Mutations in an antibody Fv against an Algoriphagus lipoprotein

The target is a lipoprotein from Algoriphagus, or possibly one domain of it: MKINYLVAFATMLVFSFSCQEKENPIQACGVENPVANLTWLNERVEELESTEFGRNYSYISEVLYQGQTLFMEGNCCPNCNSVFTYYDCQGNLFEDEIASTEVTENKLIWKSESSLCTVGE

The starting Fv, with each chain numbered sequentially, is: VH: QVQLVQSGGEVKKPGASVKVSCKASGYTSDDLELSWVRQAPGQGLEWMGWIMPYNGKTNYEQKFQGRVTMTTDTSTGTAYMELRSLTSDDTAVYYCARAYPTGGGDEEEDGGAVWGQGTTVTVSS VL: DIQLTQSPDSLAVSLGERATINCKSSQSLLNSFLNKNYLAWYQQKPGQPPKLLIYWASTRVSGVPDRFSGSGSGTDFTLTISSLQAEDVAVYYCQQLKGKTSTFGGGTKVDIK

Co-folded model of the target and the binder:
Amino acid sequence: MKINYLVAFATMLVFSFSCQEKENPIQACGVENPVANLTWLNERVEELESTEFGRNYSYISEVLYQGQTLFMEGNCCPNCNSVFTYYDCQGNLFEDEIASTEVTENKLIWKSESSLCTVGE
Amino acid sequence: QVQLVQSGGEVKKPGASVKVSCKASGYTSDDLELSWVRQAPGQGLEWMGWIMPYNGKTNYEQKFQGRVTMTTDTSTGTAYMELRSLTSDDTAVYYCARAYPTGGGDEEEDGGAVWGQGTTVTVSS
Amino acid sequence: DIQLTQSPDSLAVSLGERATINCKSSQSLLNSFLNKNYLAWYQQKPGQPPKLLIYWASTRVSGVPDRFSGSGSGTDFTLTISSLQAEDVAVYYCQQLKGKTSTFGGGTKVDIK
Repeated sequence: MKINYLVAFATMLVFSFSCQEKENPIQACGVENPVANLTWLNERVEELESTEFGRNYSYISEVLYQGQTLFMEGNCCPNCNSVFTYYDCQGNLFEDEIASTEVTENKLIWKSESSLCTVGE
Repeated sequence: QVQLVQSGGEVKKPGASVKVSCKASGYTSDDLELSWVRQAPGQGLEWMGWIMPYNGKTNYEQKFQGRVTMTTDTSTGTAYMELRSLTSDDTAVYYCARAYPTGGGDEEEDGGAVWGQGTTVTVSS
Repeated sequence: DIQLTQSPDSLAVSLGERATINCKSSQSLLNSFLNKNYLAWYQQKPGQPPKLLIYWASTRVSGVPDRFSGSGSGTDFTLTISSLQAEDVAVYYCQQLKGKTSTFGGGTKVDIK
């Protein structure tokens, strides 16, 4: 005699929850999870994590500029200027002048776990 | 207490250059920009540009583009602003300024700004 | 480039009365990613550097008296001194921090009537 009534019920609930779409991992520059998989970006994040300012206020986003992926380093510092530093996929400073209206698809990819910034929450 | 201490006043002739220094005492952050602002006698505040010490990136107000150079020496915590081809219209008090965030547990209301004492530059023949 | 227009240029207010200073921006100062308006208010007394009073349009710096308040969003901003004191005689400037370059308003001189 098999008693499967709890298993059958749990199975139906599991199937209901398993119908959600696969999450898209963060992809940039041909890699998933660029903070983990672009060495230069990982090193920059470690530098930012090493300071109180970087931990509290810095963040990094992935953006599009004229079809090109750039990484944008910004901050949520109170009374600071809106200063952005842009990096290409190789970690070079993107030195071309960028108009703010030409930057799209701003996606947060890093802030410290102890960040005071509320973006991405 | 955080302070920005600037170099002393200067008198210059038209066509000369001036280089003003700004030294931080207290906190430092290479990831926080430093701005230069000037004020002509009896006039308002005029933003000139900023520099990011981390990477040396600068951004200048259009009217100063080509005449101004902002630099930092991170080993001494000193920033510099050089203004070239001076005219009498450049007579002003020149300030360096930086935000002083007080983040952490004390409150968002503890944000602040630090300004140097000002450097008077007089351009006269 | 973002232009700031302050009004009025000068203002005379009796002690204990309300002073109101306006700042209008040519472009929105709202950073929608951070949900903050990048406008600051400064006070400057003769012979002194400017002193920050308010950042993010409405957040008062610690130690600034409660009679100073900032309001507004987007393009229109106001500094209010609810009860003018003798020590409040100064020139007041708004500053935008949103653009690639920063700018100041033209200033508002506040005097006692």

All structures and binding effects described here are computed predictions, not experimental findings.

Applied to the starting Fv, heavy-chain Ala99→Gly + light-chain Lys100→Leu is predicted to be neutral for binding. Ala99, in CDR-H3, rests against target Asn79 and Cys80, and without its methyl group the position only grazes them. In CDR-L3, leucine lies against target Glu97 as the lysine does. Neither the methyl nor the charge appears essential, although the pairing could hide offsetting effects. The starting design remains the reference.

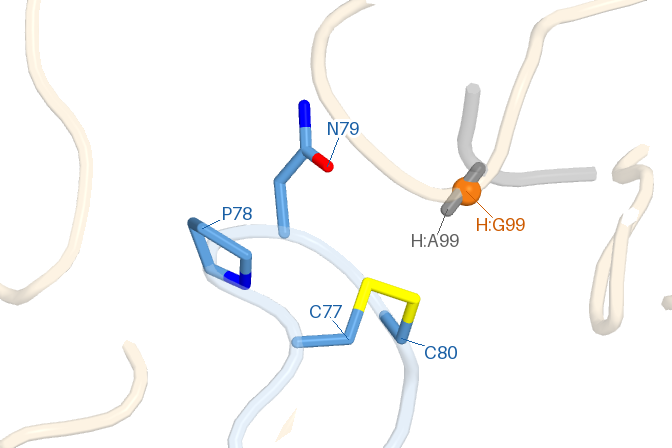
Heavy-chain Ala99→Gly beside target Cys77, Pro78, Asn79 and Cys80, with the old side chain in gray, the new one in orange and target residues in blue. Here and below, any dashes link polar atoms that lie close in one sampled model; the text follows the consensus of the predictions, so the two can differ.

If light-chain Tyr55→Trp is made, binding is expected to be comparable. This framework residue covers target Pro78 and Asn79, and tryptophan covers the same residues. The larger ring finds no new partner, which may be why it adds nothing. The mutation is not kept.

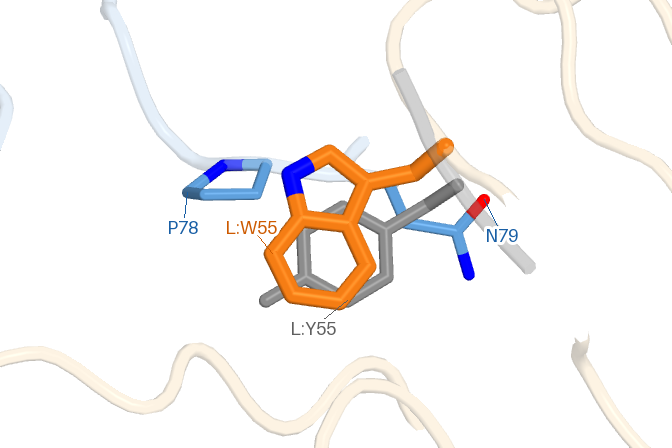
Light-chain Tyr55→Trp with target Pro78 and Asn79.

The heavy-chain Asp31→Lys variant is predicted to keep its affinity. Asp31, in CDR-H1, forms a salt bridge with target Arg44 and touches Phe53, but also sits near the like-charged Glu73. Lysine makes no lasting contact, and the Fv settles a little differently, with new light-chain hydrogen bonds to target Asn79 and Asn81. Those bonds and the relief of repulsion may offset the lost salt bridge. The reference is unchanged.

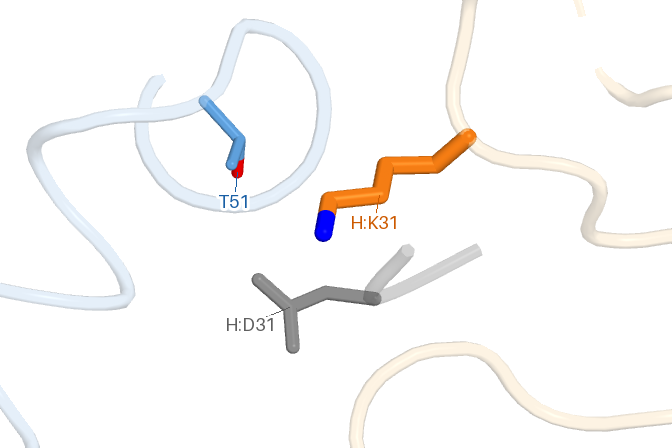
Heavy-chain Asp31→Lys near target Thr51, with the old binder laid onto the new pose.

With light-chain Phe33→Leu in place, predicted binding stays level. The CDR-L1 phenylalanine lies among target Tyr59, Asn106, Leu108 and Val119, and leucine reaches all but Leu108. Neighboring light-chain Leu34 picks up Tyr59, while CDR-H3 loses some packing. A smaller hydrophobic side chain seems adequate here, but Phe33 stays.

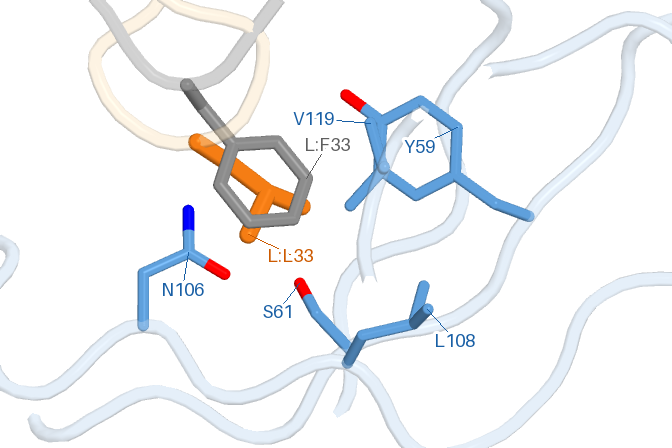
Light-chain Phe33→Leu among target Tyr59, Ser61, Asn106, Leu108 and Val119.

Applied to the reference, heavy-chain Gly111→Pro is predicted to be neutral for binding. Neither residue engages the target from this CDR-H3 position. Proline restricts the backbone, and elsewhere heavy-chain Thr102 gains a backbone hydrogen bond to target Tyr57 while light-chain Phe33 loses touch with target Leu108. The exchange brings no net benefit and is set aside.

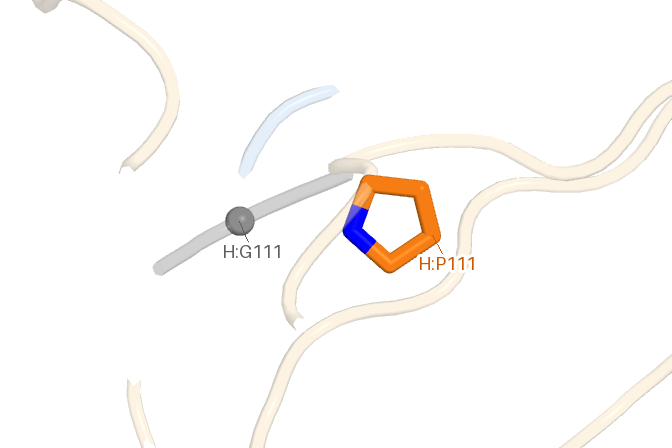
Heavy-chain Gly111→Pro, with the old binder laid onto the new pose and no target residue close enough to draw.

If light-chain Tyr55→Phe is made, binding is expected to be much the same. The ring still lies over target Pro78 and Asn79 without its hydroxyl. Together with the tryptophan candidate, this suggests that an aromatic face serves here and that its exact identity matters little. Tyr55 is retained.

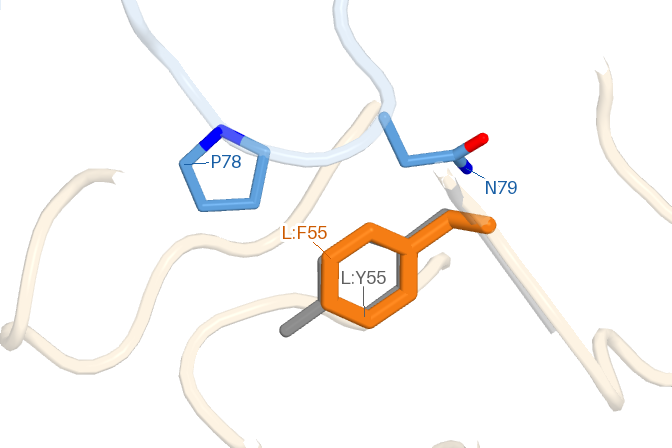
Light-chain Tyr55→Phe with target Pro78 and Asn79.

The light-chain Tyr38→Phe variant is predicted to hold its affinity. Tyr38, in CDR-L1, leans on target Ser82, whereas phenylalanine only brushes Cys77, Cys80 and Ser82. Small gains and losses occur around it, including a handover of target Cys80 from heavy-chain Ala99 to heavy-chain Glu33. The hydroxyl seems dispensable in this arrangement, but removing it offers nothing, so the reference stands.

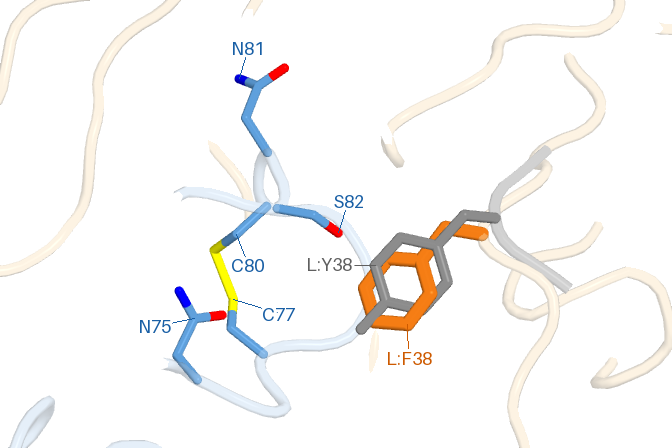
Light-chain Tyr38→Phe with target Asn75, Cys77, Cys80, Asn81 and Ser82.

With heavy-chain Leu32→Tyr + light-chain Lys98→Ser in place, predicted binding rises. Leu32, in CDR-H1, touches only target Phe53. Tyrosine spreads across the helical residues Glu52, Phe53 and Tyr57 and hydrogen-bonds to Glu52, a good chemical match for a patch with aromatic rings and a carboxylate. In CDR-L3, serine is as marginal against target Ser82 as lysine was, but adjacent light-chain Gly99 gains a backbone-to-backbone hydrogen bond with Ser82. The tyrosine is the more visible explanation, though neither mutation is tested alone. Both are carried into the new reference.

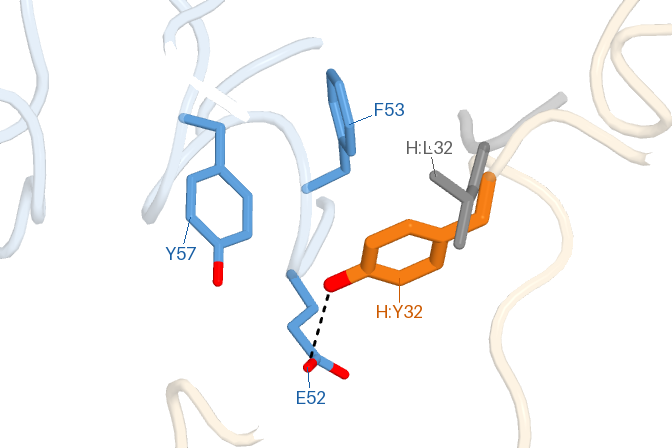
Heavy-chain Leu32→Tyr with target Glu52, Phe53 and Tyr57, the old binder laid onto the new pose.

Applied to this reference, light-chain Trp56→Val is predicted to be beneficial for binding. The CDR-L2 tryptophan rests on target Pro78, and the much smaller valine keeps that contact. Light-chain Tyr38 now also reaches Pro78 and hydrogen-bonds to the backbone of target Cys77, while light-chain Leu52 lets go of target Asn79. A plausible reading is that the bulky indole kept the target loop from seating against Tyr38, whose hydroxyl now has a partner. Val56 joins the reference.

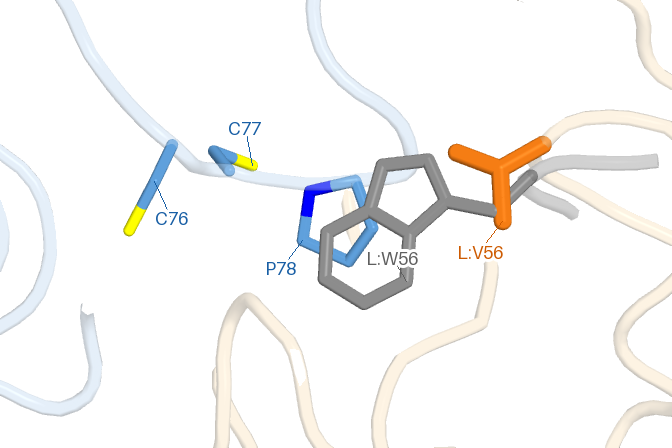
Light-chain Trp56→Val with target Cys76, Cys77 and Pro78.

If heavy-chain Tyr32→Thr + light-chain Ser102→Met is made, binding is expected to be poorer. Threonine retains target Phe53 but gives up Tyr57 and Glu52, including the hydrogen bond. In CDR-L3, Ser102 skims target Asn81, whereas methionine lies against Val83, and the Fv as a whole takes a different pose. The loss fits the idea that heavy-chain position 32 needs the reach of tyrosine, but the methionine could also be displacing the target. Neither mutation is kept.

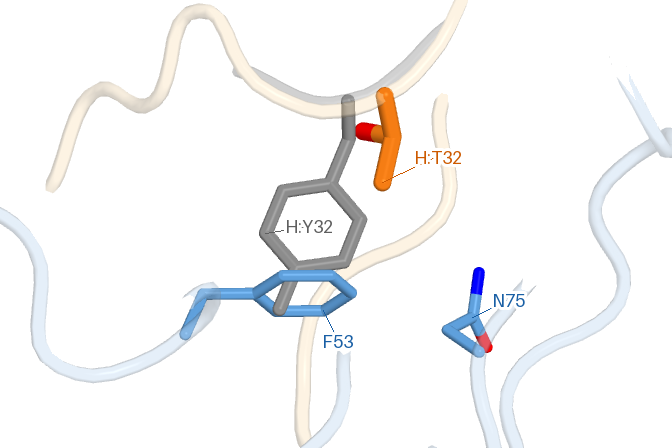
Heavy-chain Tyr32→Thr with target Phe53 and Asn75, the old binder laid onto the new pose.

The light-chain Ser32→Lys variant is predicted to gain affinity. Serine at this CDR-L1 position has no regular partner, while lysine hydrogen-bonds to the backbone of target Ser100 and Val103. Its long, amine-tipped side chain is well suited to reaching exposed carbonyl oxygens. Next to it, light-chain Phe33 moves from target Tyr59 and Val119 to Met72, Phe84 and Val103. The gain may come from the new bonds, the ring's new hydrophobic setting, or both. This candidate becomes the reference.

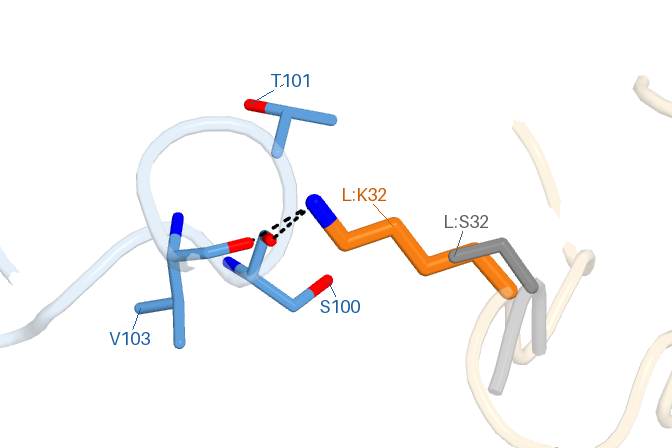
Light-chain Ser32→Lys with target Ser100, Thr101 and Val103.

With heavy-chain Gly104→Ala in place, computed binding stays level. Both residues sit clear of the target in CDR-H3, so the added methyl has nothing to fill. Light-chain Leu34 gains a contact with target Tyr59, to no evident effect. Gly104 stays.

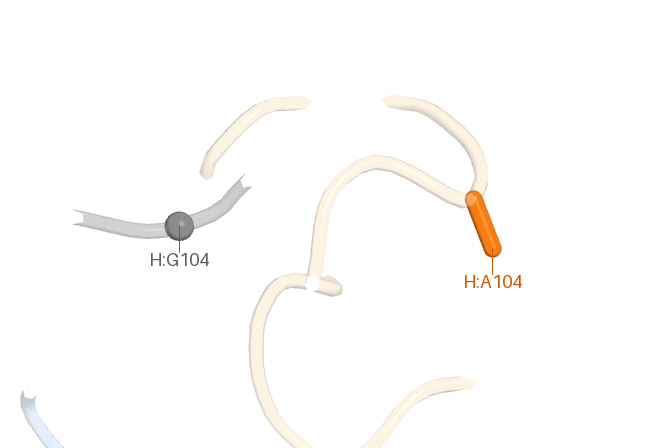
Heavy-chain Gly104→Ala, with the old binder laid onto the new pose and no target residue near enough to show.

Applied to the reference, heavy-chain Ser29→Arg + Ala99→Val is predicted to be neutral for binding. Ser29, in CDR-H1, hardly reaches target Glu52, and arginine forms a salt bridge with it. Valine meets target Asn79 just as alanine does. Heavy-chain Asp31 trades its packing against target Glu52 for a hydrogen bond to the Phe53 backbone. An exposed salt bridge can cost about as much in lost hydration as it returns, which may apply here. The pair is not adopted.

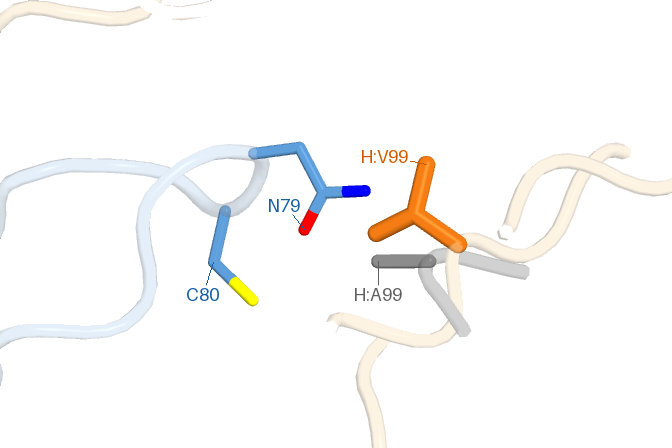
Heavy-chain Ala99→Val with target Asn79 and Cys80.

If heavy-chain Asp31→Lys + Glu33→Ser is made, binding is expected to be much poorer. In the current reference, Asp31 lies along target Thr51, Glu52 and Phe53 and hydrogen-bonds to the Glu52 backbone, despite the nearby like charge. Lysine makes only glancing contact with Phe53 and Tyr57. Glu33, also in CDR-H1, sits against target Cys80 and Asn81 and hydrogen-bonds to the Asn81 backbone, whereas serine keeps only Cys80. The Fv moves, heavy-chain Tyr32 loses its packing against target Glu52 and Tyr57, and light-chain Asn31 loses its bond to target Ser82. Since Asp31→Lys was tolerated earlier, suspicion falls on the loss of Glu33, but that earlier candidate had a different background and does not settle the question. Both mutations are dropped.

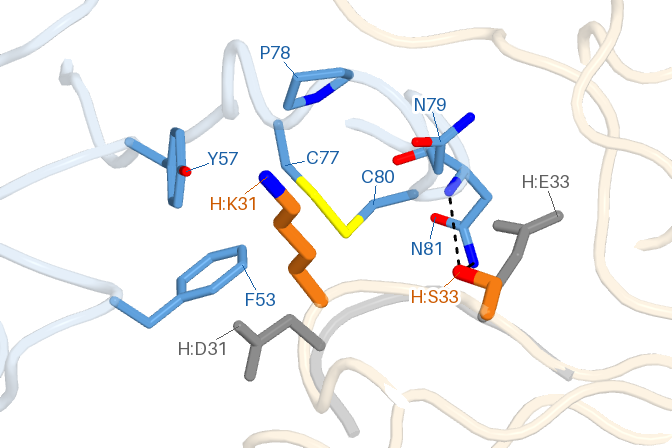
Heavy-chain Asp31→Lys + Glu33→Ser with target Phe53, Tyr57, Cys77, Pro78, Asn79, Cys80 and Asn81, the old binder laid onto the new pose.

The light-chain Thr101→Ile variant is predicted to keep its affinity. Thr101, in CDR-L3, makes a backbone hydrogen bond to target Asn81, while isoleucine only grazes that residue. Heavy-chain Tyr32 gains a bond to target Asn56 and light-chain Lys100 meets target Val83, though light-chain Tyr55 loses target Asn79. These changes may balance out, and the reference is unchanged.

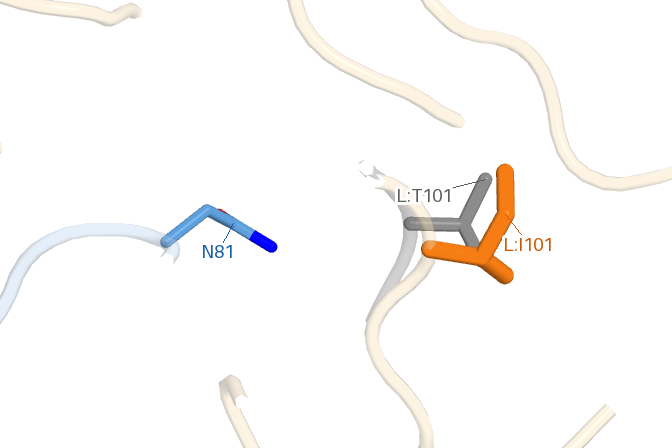
Light-chain Thr101→Ile with target Asn81.

With heavy-chain Asp31→Ser in place, predicted binding stays level. Serine keeps the contacts with target Thr51 and Phe53 and bonds to the backbone of Phe53 instead of Glu52. Removing the negative charge beside Glu52 brings no clear gain, so the position does not seem to depend on charge. This adds indirect support for Glu33 as the more sensitive of the CDR-H1 acids. Asp31 remains.

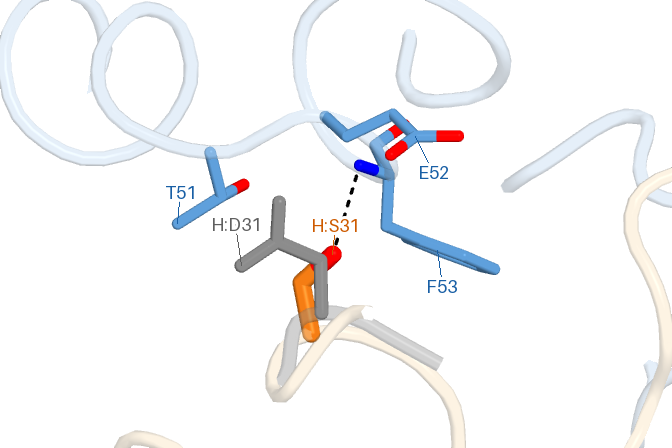
Heavy-chain Asp31→Ser with target Thr51, Glu52 and Phe53.

Applied to the reference, heavy-chain Asp106→Pro is predicted to be neutral for binding. Asp106 has no stable partner on the target, and proline comes only into light contact with target Leu116 and Thr118. This stretch of CDR-H3 appears peripheral, and the mutation is not kept.

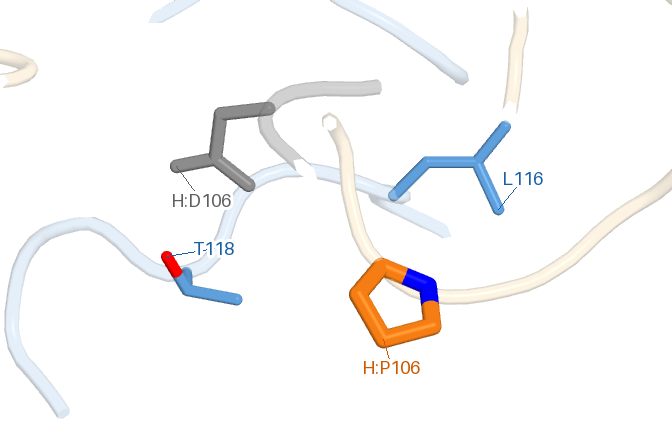
Heavy-chain Asp106→Pro with target Leu116 and Thr118, the old binder laid onto the new pose.

The best design overall carries heavy-chain Leu32→Tyr and light-chain Ser32→Lys + Trp56→Val + Lys98→Ser. It is predicted to bind far better than the starting Fv, and its interface is modelled with confidence. Its sequence is: VH: QVQLVQSGGEVKKPGASVKVSCKASGYTSDDYELSWVRQAPGQGLEWMGWIMPYNGKTNYEQKFQGRVTMTTDTSTGTAYMELRSLTSDDTAVYYCARAYPTGGGDEEEDGGAVWGQGTTVTVSS VL: DIQLTQSPDSLAVSLGERATINCKSSQSLLNKFLNKNYLAWYQQKPGQPPKLLIYVASTRVSGVPDRFSGSGSGTDFTLTISSLQAEDVAVYYCQQLSGKTSTFGGGTKVDIK

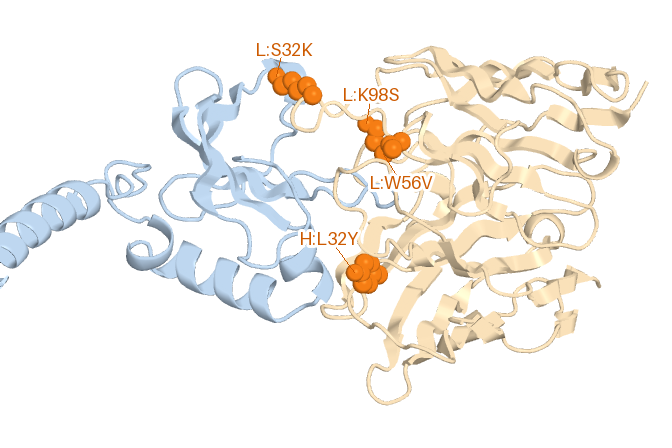
The final complex, with the target in pale blue, the binder in pale orange and the side chains that differ from the start as orange spheres.

The predictions favor a binder that holds the target loop from Cys76 to Ser82 with both chains. On the heavy chain, that means a long hydrogen-bonding side chain such as Glu33 at target Asn81, and the Gly112 backbone at target Asn79. On the light chain, the backbone of Leu97, Gly99 and Thr101 engages target Asn81 and Ser82, and Asn31 also bonds to Ser82. Around target Pro78, the favored light-chain arrangement is an aromatic residue at 55, a compact hydrophobic one at 56, and Tyr38 bonding to the target's Cys77 backbone.

The favored design also grips the patches on either side of that loop. Target Glu52, Phe53 and Tyr57 suit an aromatic side chain that can hydrogen-bond, as heavy-chain Tyr32 does, with a small polar residue such as aspartate or serine at heavy-chain 31. The backbone of target Ser100 and Val103 suits a long donor such as light-chain Lys32, with light-chain Phe33 beside it against target Met72, Phe84 and Val103.

The predictions argue against tryptophan at light-chain 56, against shortening heavy-chain Tyr32 while enlarging light-chain Ser102, and above all against combining lysine at heavy-chain 31 with serine at 33. They show no reward for the substitutions tried at heavy-chain 104, 106 and 111, which lie away from the main contacts.